User: The target is Mediator of RNA polymerase II transcription subunit 10, from Malassezia: MASQAHPVIETVNKADALATRFNEIHQATLPHIDALLGIQPDTPAAEEHHAVLREGLAHMESVTNEMTELLYRYEVYLAPNTTPNMHSFNPQQALAHVSDIFNGYQTELINKREALADYTCEEIDLNEFARRWYSMDEVEQNRKQGMDDLADLLAGF
The starting minibinder is: MDKEEIKKRIKDIKKELKKVRKELRKFFKKFLKFLKEVRKKAKKGKQSKQEKEKNKHTFKLKKRELKLLESKEDFFLKEFRFLKRKLKS

Structure prediction before any mutation:
């Protein structure tokens, strides 16, 4: 029998699942970056890898769309109805951390769209494209700080 | 279309892609601001049913705007790839 979680905690868990999906999609694309680095550019084989990267980008976009819908649902429908049941738990602060984490993912999506566009338009070379595609810096810094803050909030239970 | 016309169109596509990039970044800043304002009103308990429906409509319009901007970028990139192949043939 599962316990009924506070609605804010349920939102945090859904947010973590979305973040995990984004990371899994990104990880699935990395062998295609590695393959590109080892083959001739502008070949049919290289184009097949780029098509997978474009599809991976679309899937990451779908995840960020779900992230914005989760934030919107909380900001409009859950926040007025969620009061703390516990003295040390601050649901507004927890959801602010979720919002910051999702901003990181949205920024990474934009960065990767821009990297693919710049490489397609020959504004950057393959090594620079790979560097930008591998990078999750906007997400890792925000996620680590947000998780540390959430752990601190939850430690009062 | 001769090679000089293709090169000119490619240059124009790069300019349009820069514009779309700026529009996308501006869109996300405005979208974040919209969500923050909705949260502030929700905290004050001043959201009527009518205001919630208006905000829901606005959220849907913003999602449509995002999709249109992304489709515009994808279309220009597809045309760019096509034109580069024509230059090589």
């Amino acid at each position: 029998m599962a316990s009924q979680a506070h609605p804010v905690i349920e939102t945090v868990n859904k947010a973590d699942a979305l973040a995990t999906r984004f990371n899994e999609i990104h990880q699935a694309t990395l062998p295609h970056i590695d393959a590109l680095l080892g083959i001739q550019p502008d070949t049919p084989a290289a184009e097949e890898h780029h098509a997978v990267l474009r599809e991976g980008l679309a899937h990451m976009e779908s995840v960020t769309n779900e992230m914005t819908e989760l934030l919107y649902r909380y900001e409009v429908y859950l926040a007025p109805n969620t009061t703390p049941n516990m003295h040390s738990f601050n649901p507004q602060q927890a959801l602010a951390h979720v919002s910051d984490i999702f901003n990181g993912y949205q920024t990474e999506l934009i960065n990767k769209r821009e990297a693919l566009a710049d490489y397609t338009c020959e504004e950057i070379d393959l090594n620079e494209f790979a560097r930008r595609w591998y990078s999750m810096d906007e997400v890792e810094q925000n996620r680590k700080q947000g998780m540390d803050d959430l752990a601190d909030l939850l430690a009062g239970f | 279309m001769d090679k000089e016309e293709i090169k000119k169109r490619i240059k124009d596509i790069k300019k349009e892609l820069k514009k779309v990039r700026k529009e996308l970044r501006k869109f996300f800043k405005k979208f974040l601001k919209f969500l923050k304002e909705v949260r502030k009103k929700a905290k004050k308990g001043k959201q009527s049913k009518q205001e919630k429906e208006k905000n829901k409509h606005t959220f849907k319009l913003k999602k449509r705007e995002l999709k249109l901007l992304e489709s515009k970028e994808d279309f220009f990139l597809k045309e760019f790839r096509f034109l580069k192949r024509k230059l090589k043939s």
Where does it sit?

Reply: Its two helices cover a mostly helical site, from target Y72 to the acidic E122 and E123. All structures and outcomes here are computed predictions, judged at the interface, rather than measurements. Substituted residues are the binder's; the partners they touch are the target's.

User: What does F31Y/Q47Y/K52E/F80L do? F31 packs on T68 and F80 on T120 and C121, while Q47 and K52 graze V76.

Reply: It ranks lower than the start. Both tyrosines add backbone hydrogen bonds, but the smaller L80 loses T120, which may contribute.

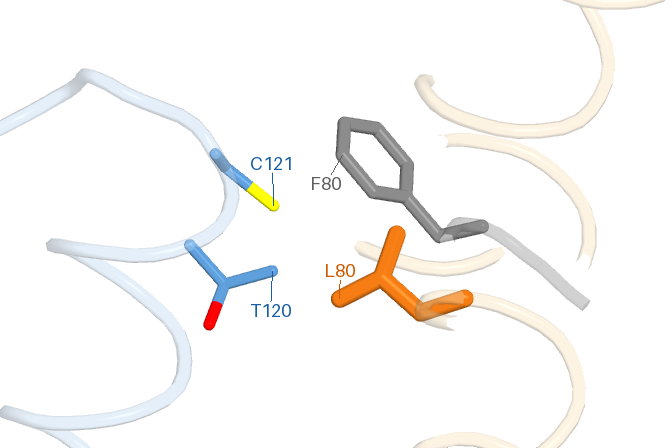
F80L beside target T120 and C121, with the old side chain gray, the new orange and target residues blue. These views use one predicted model apiece and draw its polar contacts as dashes; the discussion ignores those that don't recur across predictions.

User: And K43T/K63L/R81W? K43 touches Q92, K63 pairs with E69, and R81 lies against R54 and T120.

Reply: Predicted affinity is far lower. No reliable pose emerges, so contacts cannot explain why.

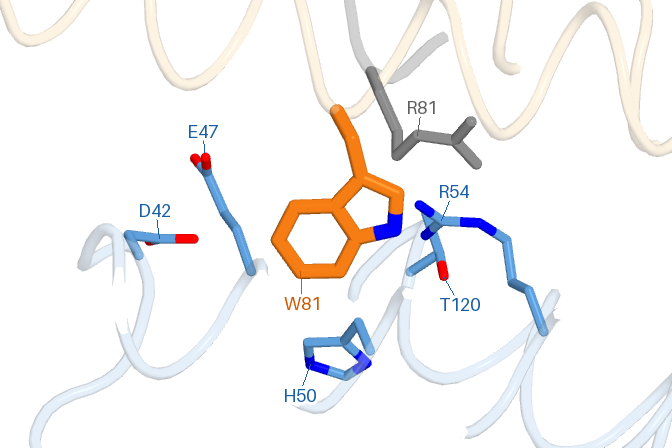
R81W near target R54 and T120.

User: What about K14R/R21K/E70R? K14 pairs with E123, R21 with E114 and D118, and E70 sits between E61 and R113.

Reply: This is predicted to bind better and becomes the current lead. R14 bridges both E122 and E123, while K21 keeps the D118 bridge. R70 turns repulsion from E61 into a salt bridge, despite nearby R113. Better charge matching probably helps, though no substitution is isolated.

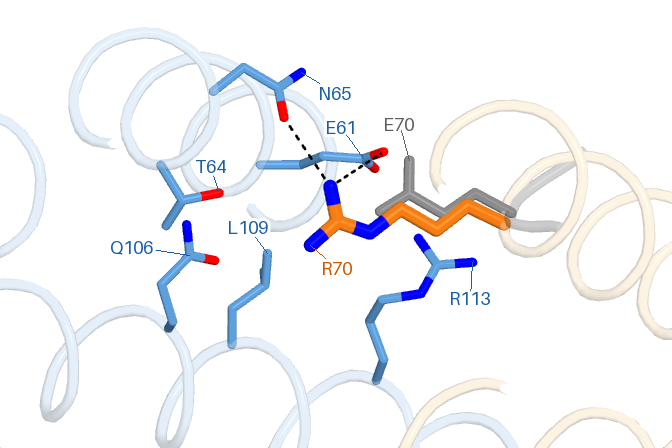
E70R near target E61 and R113.

User: How does A42Y/K56V/R70Q/R81E fare? A42 touches P80, K56's backbone bonds to Y72, R70 pairs with E61, and R81 adjoins R54.

Reply: It is a large predicted loss. E81 pairs with R54, but the pose shifts, V56 disengages and Q70 only brushes E61. Those lost anchors may outweigh the new pair.

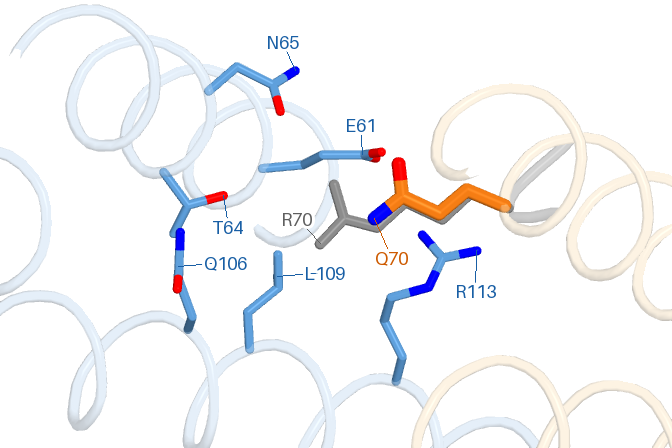
R70Q near target E61 and R113.

User: Consider R14V/F59D/E73Y/D74Y. R14 bridges E122 and E123, F59 packs on T68, E69 and Y72, and both acids pair with R113.

Reply: It ranks far lower. The binder sits differently, and none of the four keeps a stable contact, plausibly because salt bridges and aromatic packing vanish together.

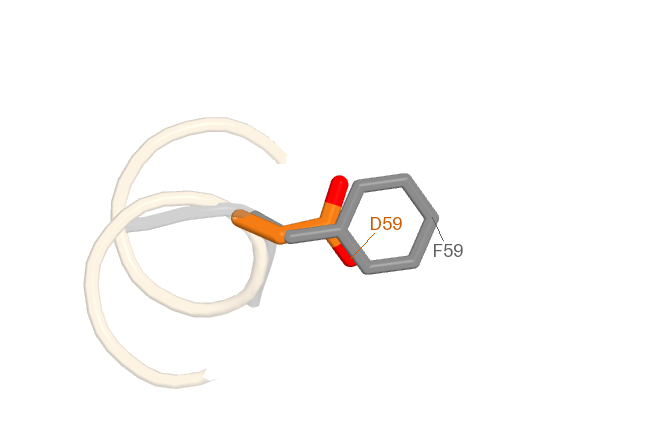
F59D, with the old binder overlaid on the new pose and no target residue close enough to draw.

User: And K63R/D74E/R81E? K63 pairs with E69, D74 with R113, and R81 rests on R54 and T120.

Reply: It is much less likely to bind, by the model. Two substitutions preserve charge and the third could complement R54, yet there is no dependable pose to interpret.

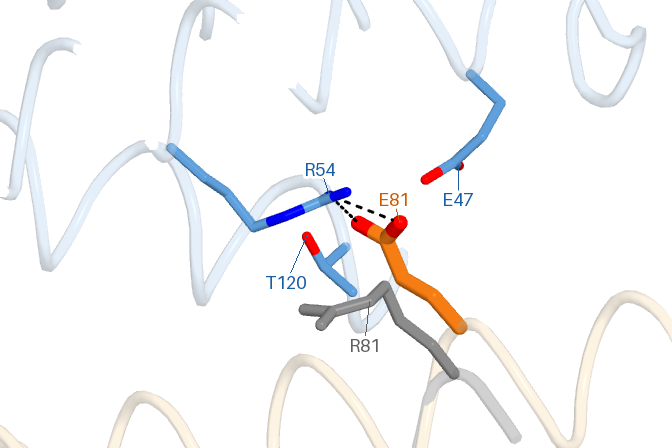
R81E near target R54 and T120.

User: What of R25K/A42G/K56Y/F59L? R25 contacts I110, N111 and E114, A42 touches P80, and K56 and F59 meet Y72.

Reply: Predicted affinity is lower. Y56 bonds to E69, but L59 loses that partner and K25 keeps only E114. Lysine may lack arginine's reach and hydrogen-bonding range here.

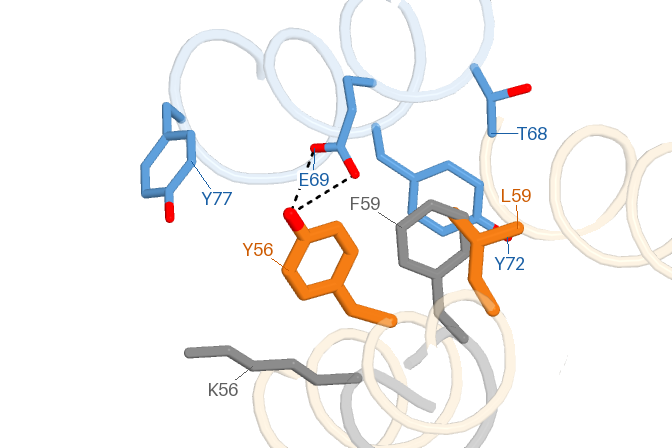
F59L and K56Y near target E69 and Y72.

User: And R25K/R39Y/K52A/F59T? R25 and F59 start as before, R39 contacts E75, A96 and S99, and K52 skims Y72.

Reply: It is predicted to bind much worse. In a shifted pose, Y39 trades its polar contacts for L71 packing, T59 retains only Y72, and K25 only E114. The thinner contacts probably matter.

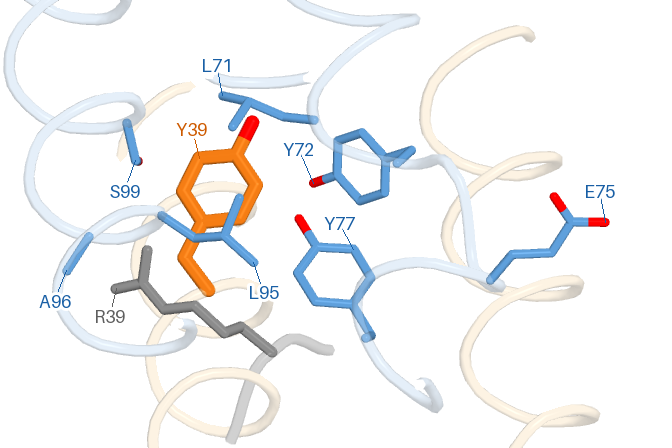
R39Y near target L71, E75 and S99.

User: How about K36G/K43Y/F59D? K36 grazes N103, K43 touches Q92, and F59 spans T68, E69 and Y72.

Reply: A large predicted loss follows. Y43 adds a backbone hydrogen bond to Q92, but D59 puts negative charge beside E69, a likely penalty. Glycine may also loosen the binder's helix.

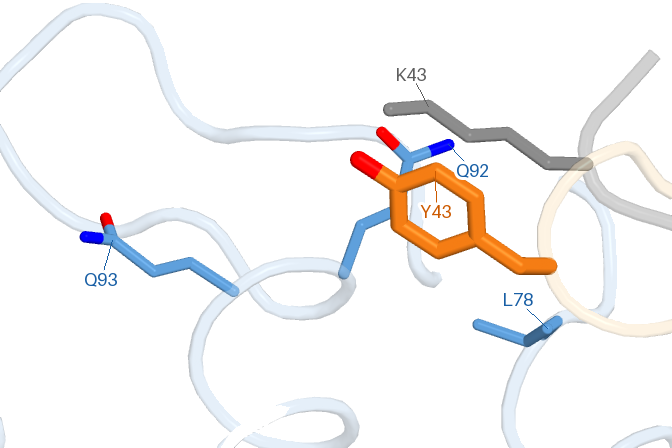
K43Y near target Q92.

User: And L17F/L35F/R70D/R81A? L17 brushes C121, L35 brushes Y72, R70 pairs with E61, and R81 touches R54 and T120.

Reply: It ranks far lower, with no trustworthy pose. Aspartate could restore repulsion from E61, but that is conjecture.

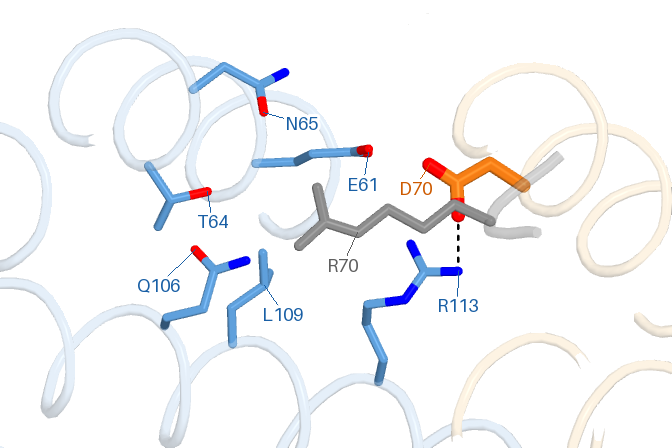
R70D near target E61 and R113.

User: What does R14Q/K21M/K56L/K63P do? R14, K21 and K63 bridge to E122/E123, D118 and E69 respectively, and K56 bonds to Y72.

Reply: Predicted affinity is about the same, so the current lead stays. The pose shifts and those bridges go, but M21 packs on R113, E114 and A117, and L56 on Y72. Packing may compensate for charge.

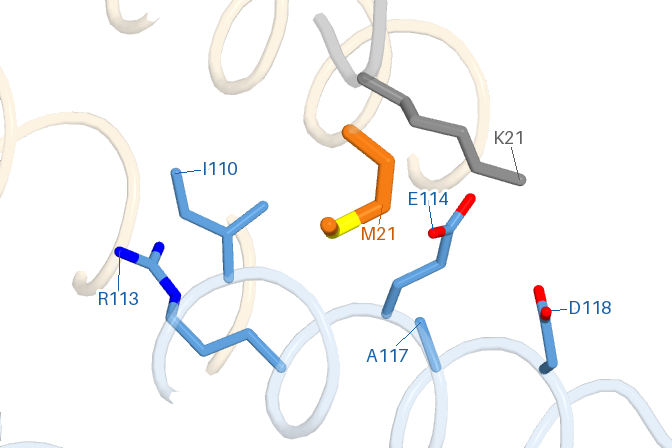
K21M near target R113, E114 and A117.

User: And K56E/F59I/K63E/L77F? K56 and F59 meet Y72, K63 pairs with E69, and L77 packs on A117 and T120.

Reply: It ranks about level. In a shifted pose, I59 holds only Y72 and E63 faces like-charged E69. E56 bonds to Y77, and F77 also reaches R54 and L116, perhaps offsetting those costs.

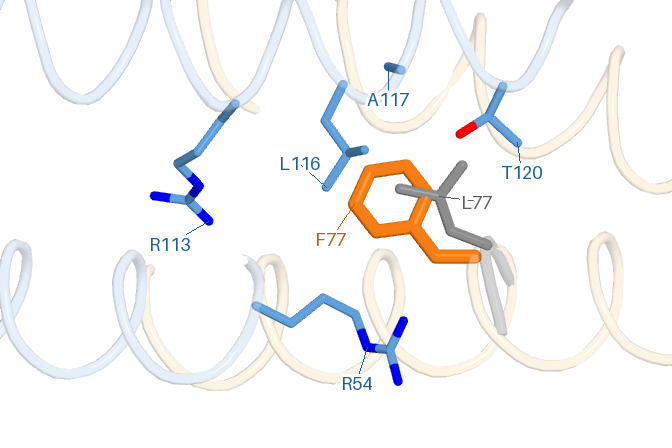
L77F near target R54, L116, A117 and T120, with the old binder overlaid on the new pose.

User: What about K18R/F31M/K56E/E73Q? K18 has no steady partner, F31 touches T68, K56's backbone bonds to Y72, and E73 pairs with R113.

Reply: It is more likely to bind, by the model, and becomes the current lead. R18 bridges to E123 and E56 adds a hydrogen bond to Y72, while M31 keeps T68 and Q73 hydrogen-bonds to R113. The added polar contacts may explain the gain.

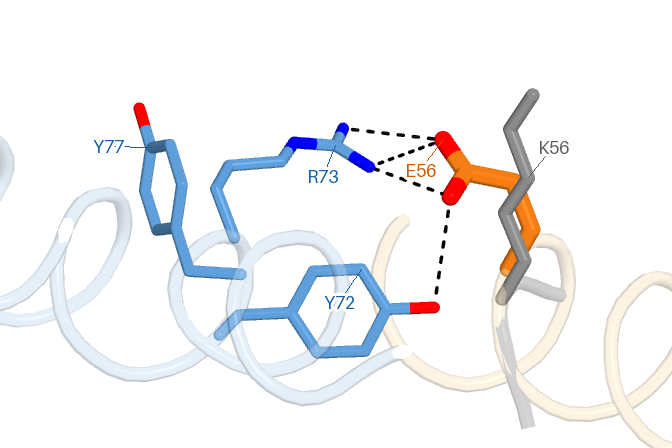
K56E near target Y72 and Y77.

User: And L32Q/K40R/E53A? L32 grazes N103, and the others have no lasting contacts.

Reply: Predicted binding is essentially unchanged. The replacements stay just as peripheral, which probably explains it.

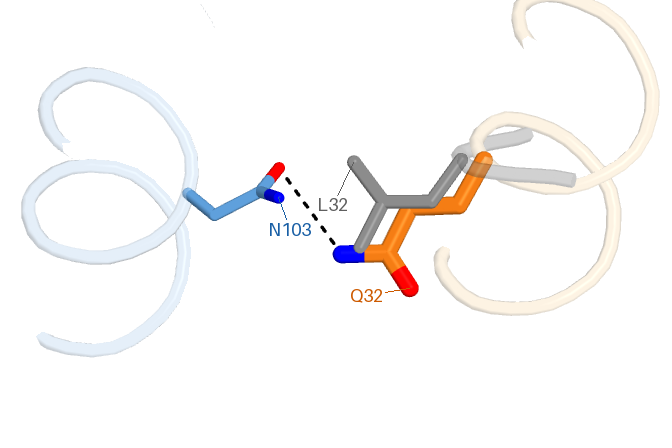
L32Q near target N103.

User: How does K21N/L32Q/F59W/K88H fare? K21 pairs with D118, L32 grazes N103, F59 spans T68, E69 and Y72, and K88 pairs with D42.

Reply: Predicted affinity is far lower. Q32 bonds to N103 and W59 to E69, while both salt bridges go. M21 already does without its bridge, so tryptophan's bulk is one suspect, though the contacts leave the cause unclear.

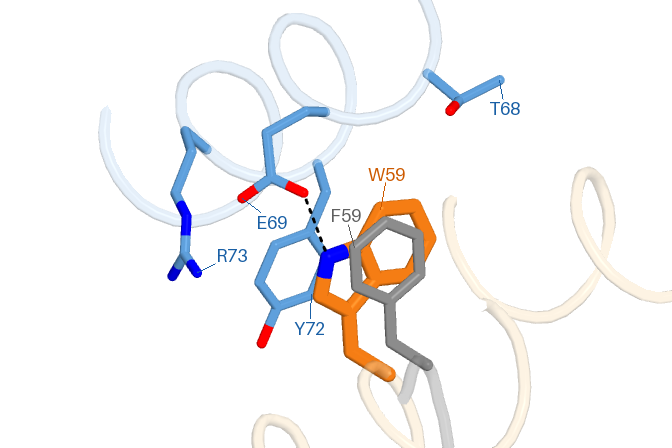
F59W near target T68, E69 and Y72.

User: And F28S/L32Q/Q47D/K88A? F28 packs on Q106 and I110, L32 grazes N103, Q47 is free, and K88 pairs with D42.

Reply: It ranks about the same. Q32 packs on N103, S28 scarcely reaches I110, and A88 loses D42, suggesting that the ring and that bridge are dispensable here.

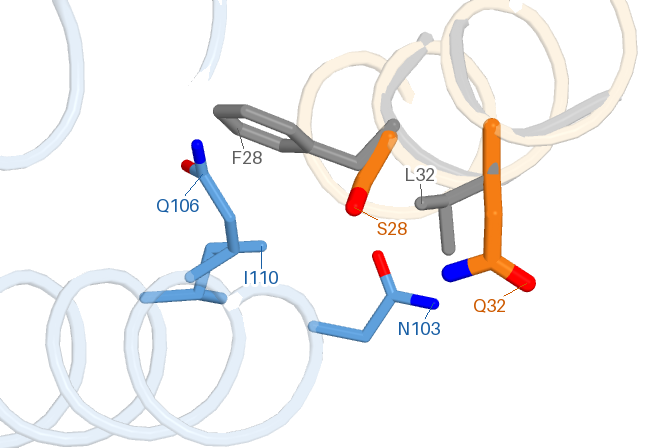
F28S and L32Q near target N103, Q106 and I110.

User: What of R25H/L35V/Q47N/N55F? R25 contacts I110, N111 and E114, L35 packs on L71 and Y72, Q47 is free, and N55 skims Y72.

Reply: It is predicted to bind worse. F55 packs on Y72, but V35 loses contact and H25 keeps only E114, without a salt bridge. Both may be too short.

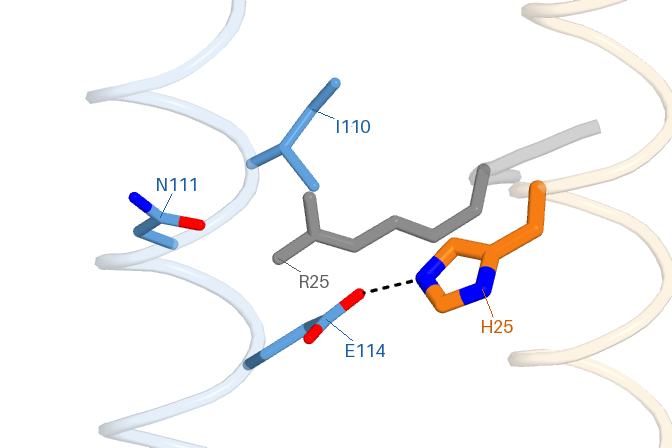
R25H near target I110, N111 and E114.

User: Which design is best overall?

Reply: The one combining K14R/R21K/E70R with K18R/F31M/K56E/E73Q. It ranks higher than the start, with a confidently predicted interface: MDKEEIKKRIKDIRKELRKVKKELRKFFKKMLKFLKEVRKKAKKGKQSKQEKEKNEHTFKLKKRELKLLRSKQDFFLKEFRFLKRKLKS

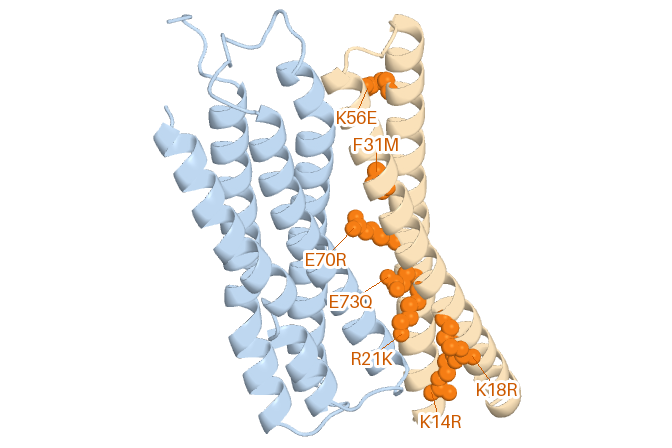
The final complex, with the target pale blue, the binder pale orange and changed side chains as orange spheres.

User: So what does this target want from a binder?

Reply: The predictions favor long, positive side chains facing its acids: binder R14 and R18 at target E122 and E123, R25 at E114, and R70 at E61. Target R113 suits polar or acidic partners, binder Q73 and D74. Target Y72 gathers hydrophobic packing from binder F34, L35, V38 and F59, plus hydrogen bonds from E56, while binder L77 and F80 cover the patch around target T120.

They argue against shortening binder R25, or making position 59 or 70 acidic. Every trial replacing binder R81 is a large predicted loss, despite its like-charged neighbor, target R54. Binder positions 28, 32 and 88 appear more tolerant. Since substitutions always come in groups, each preference remains an inference.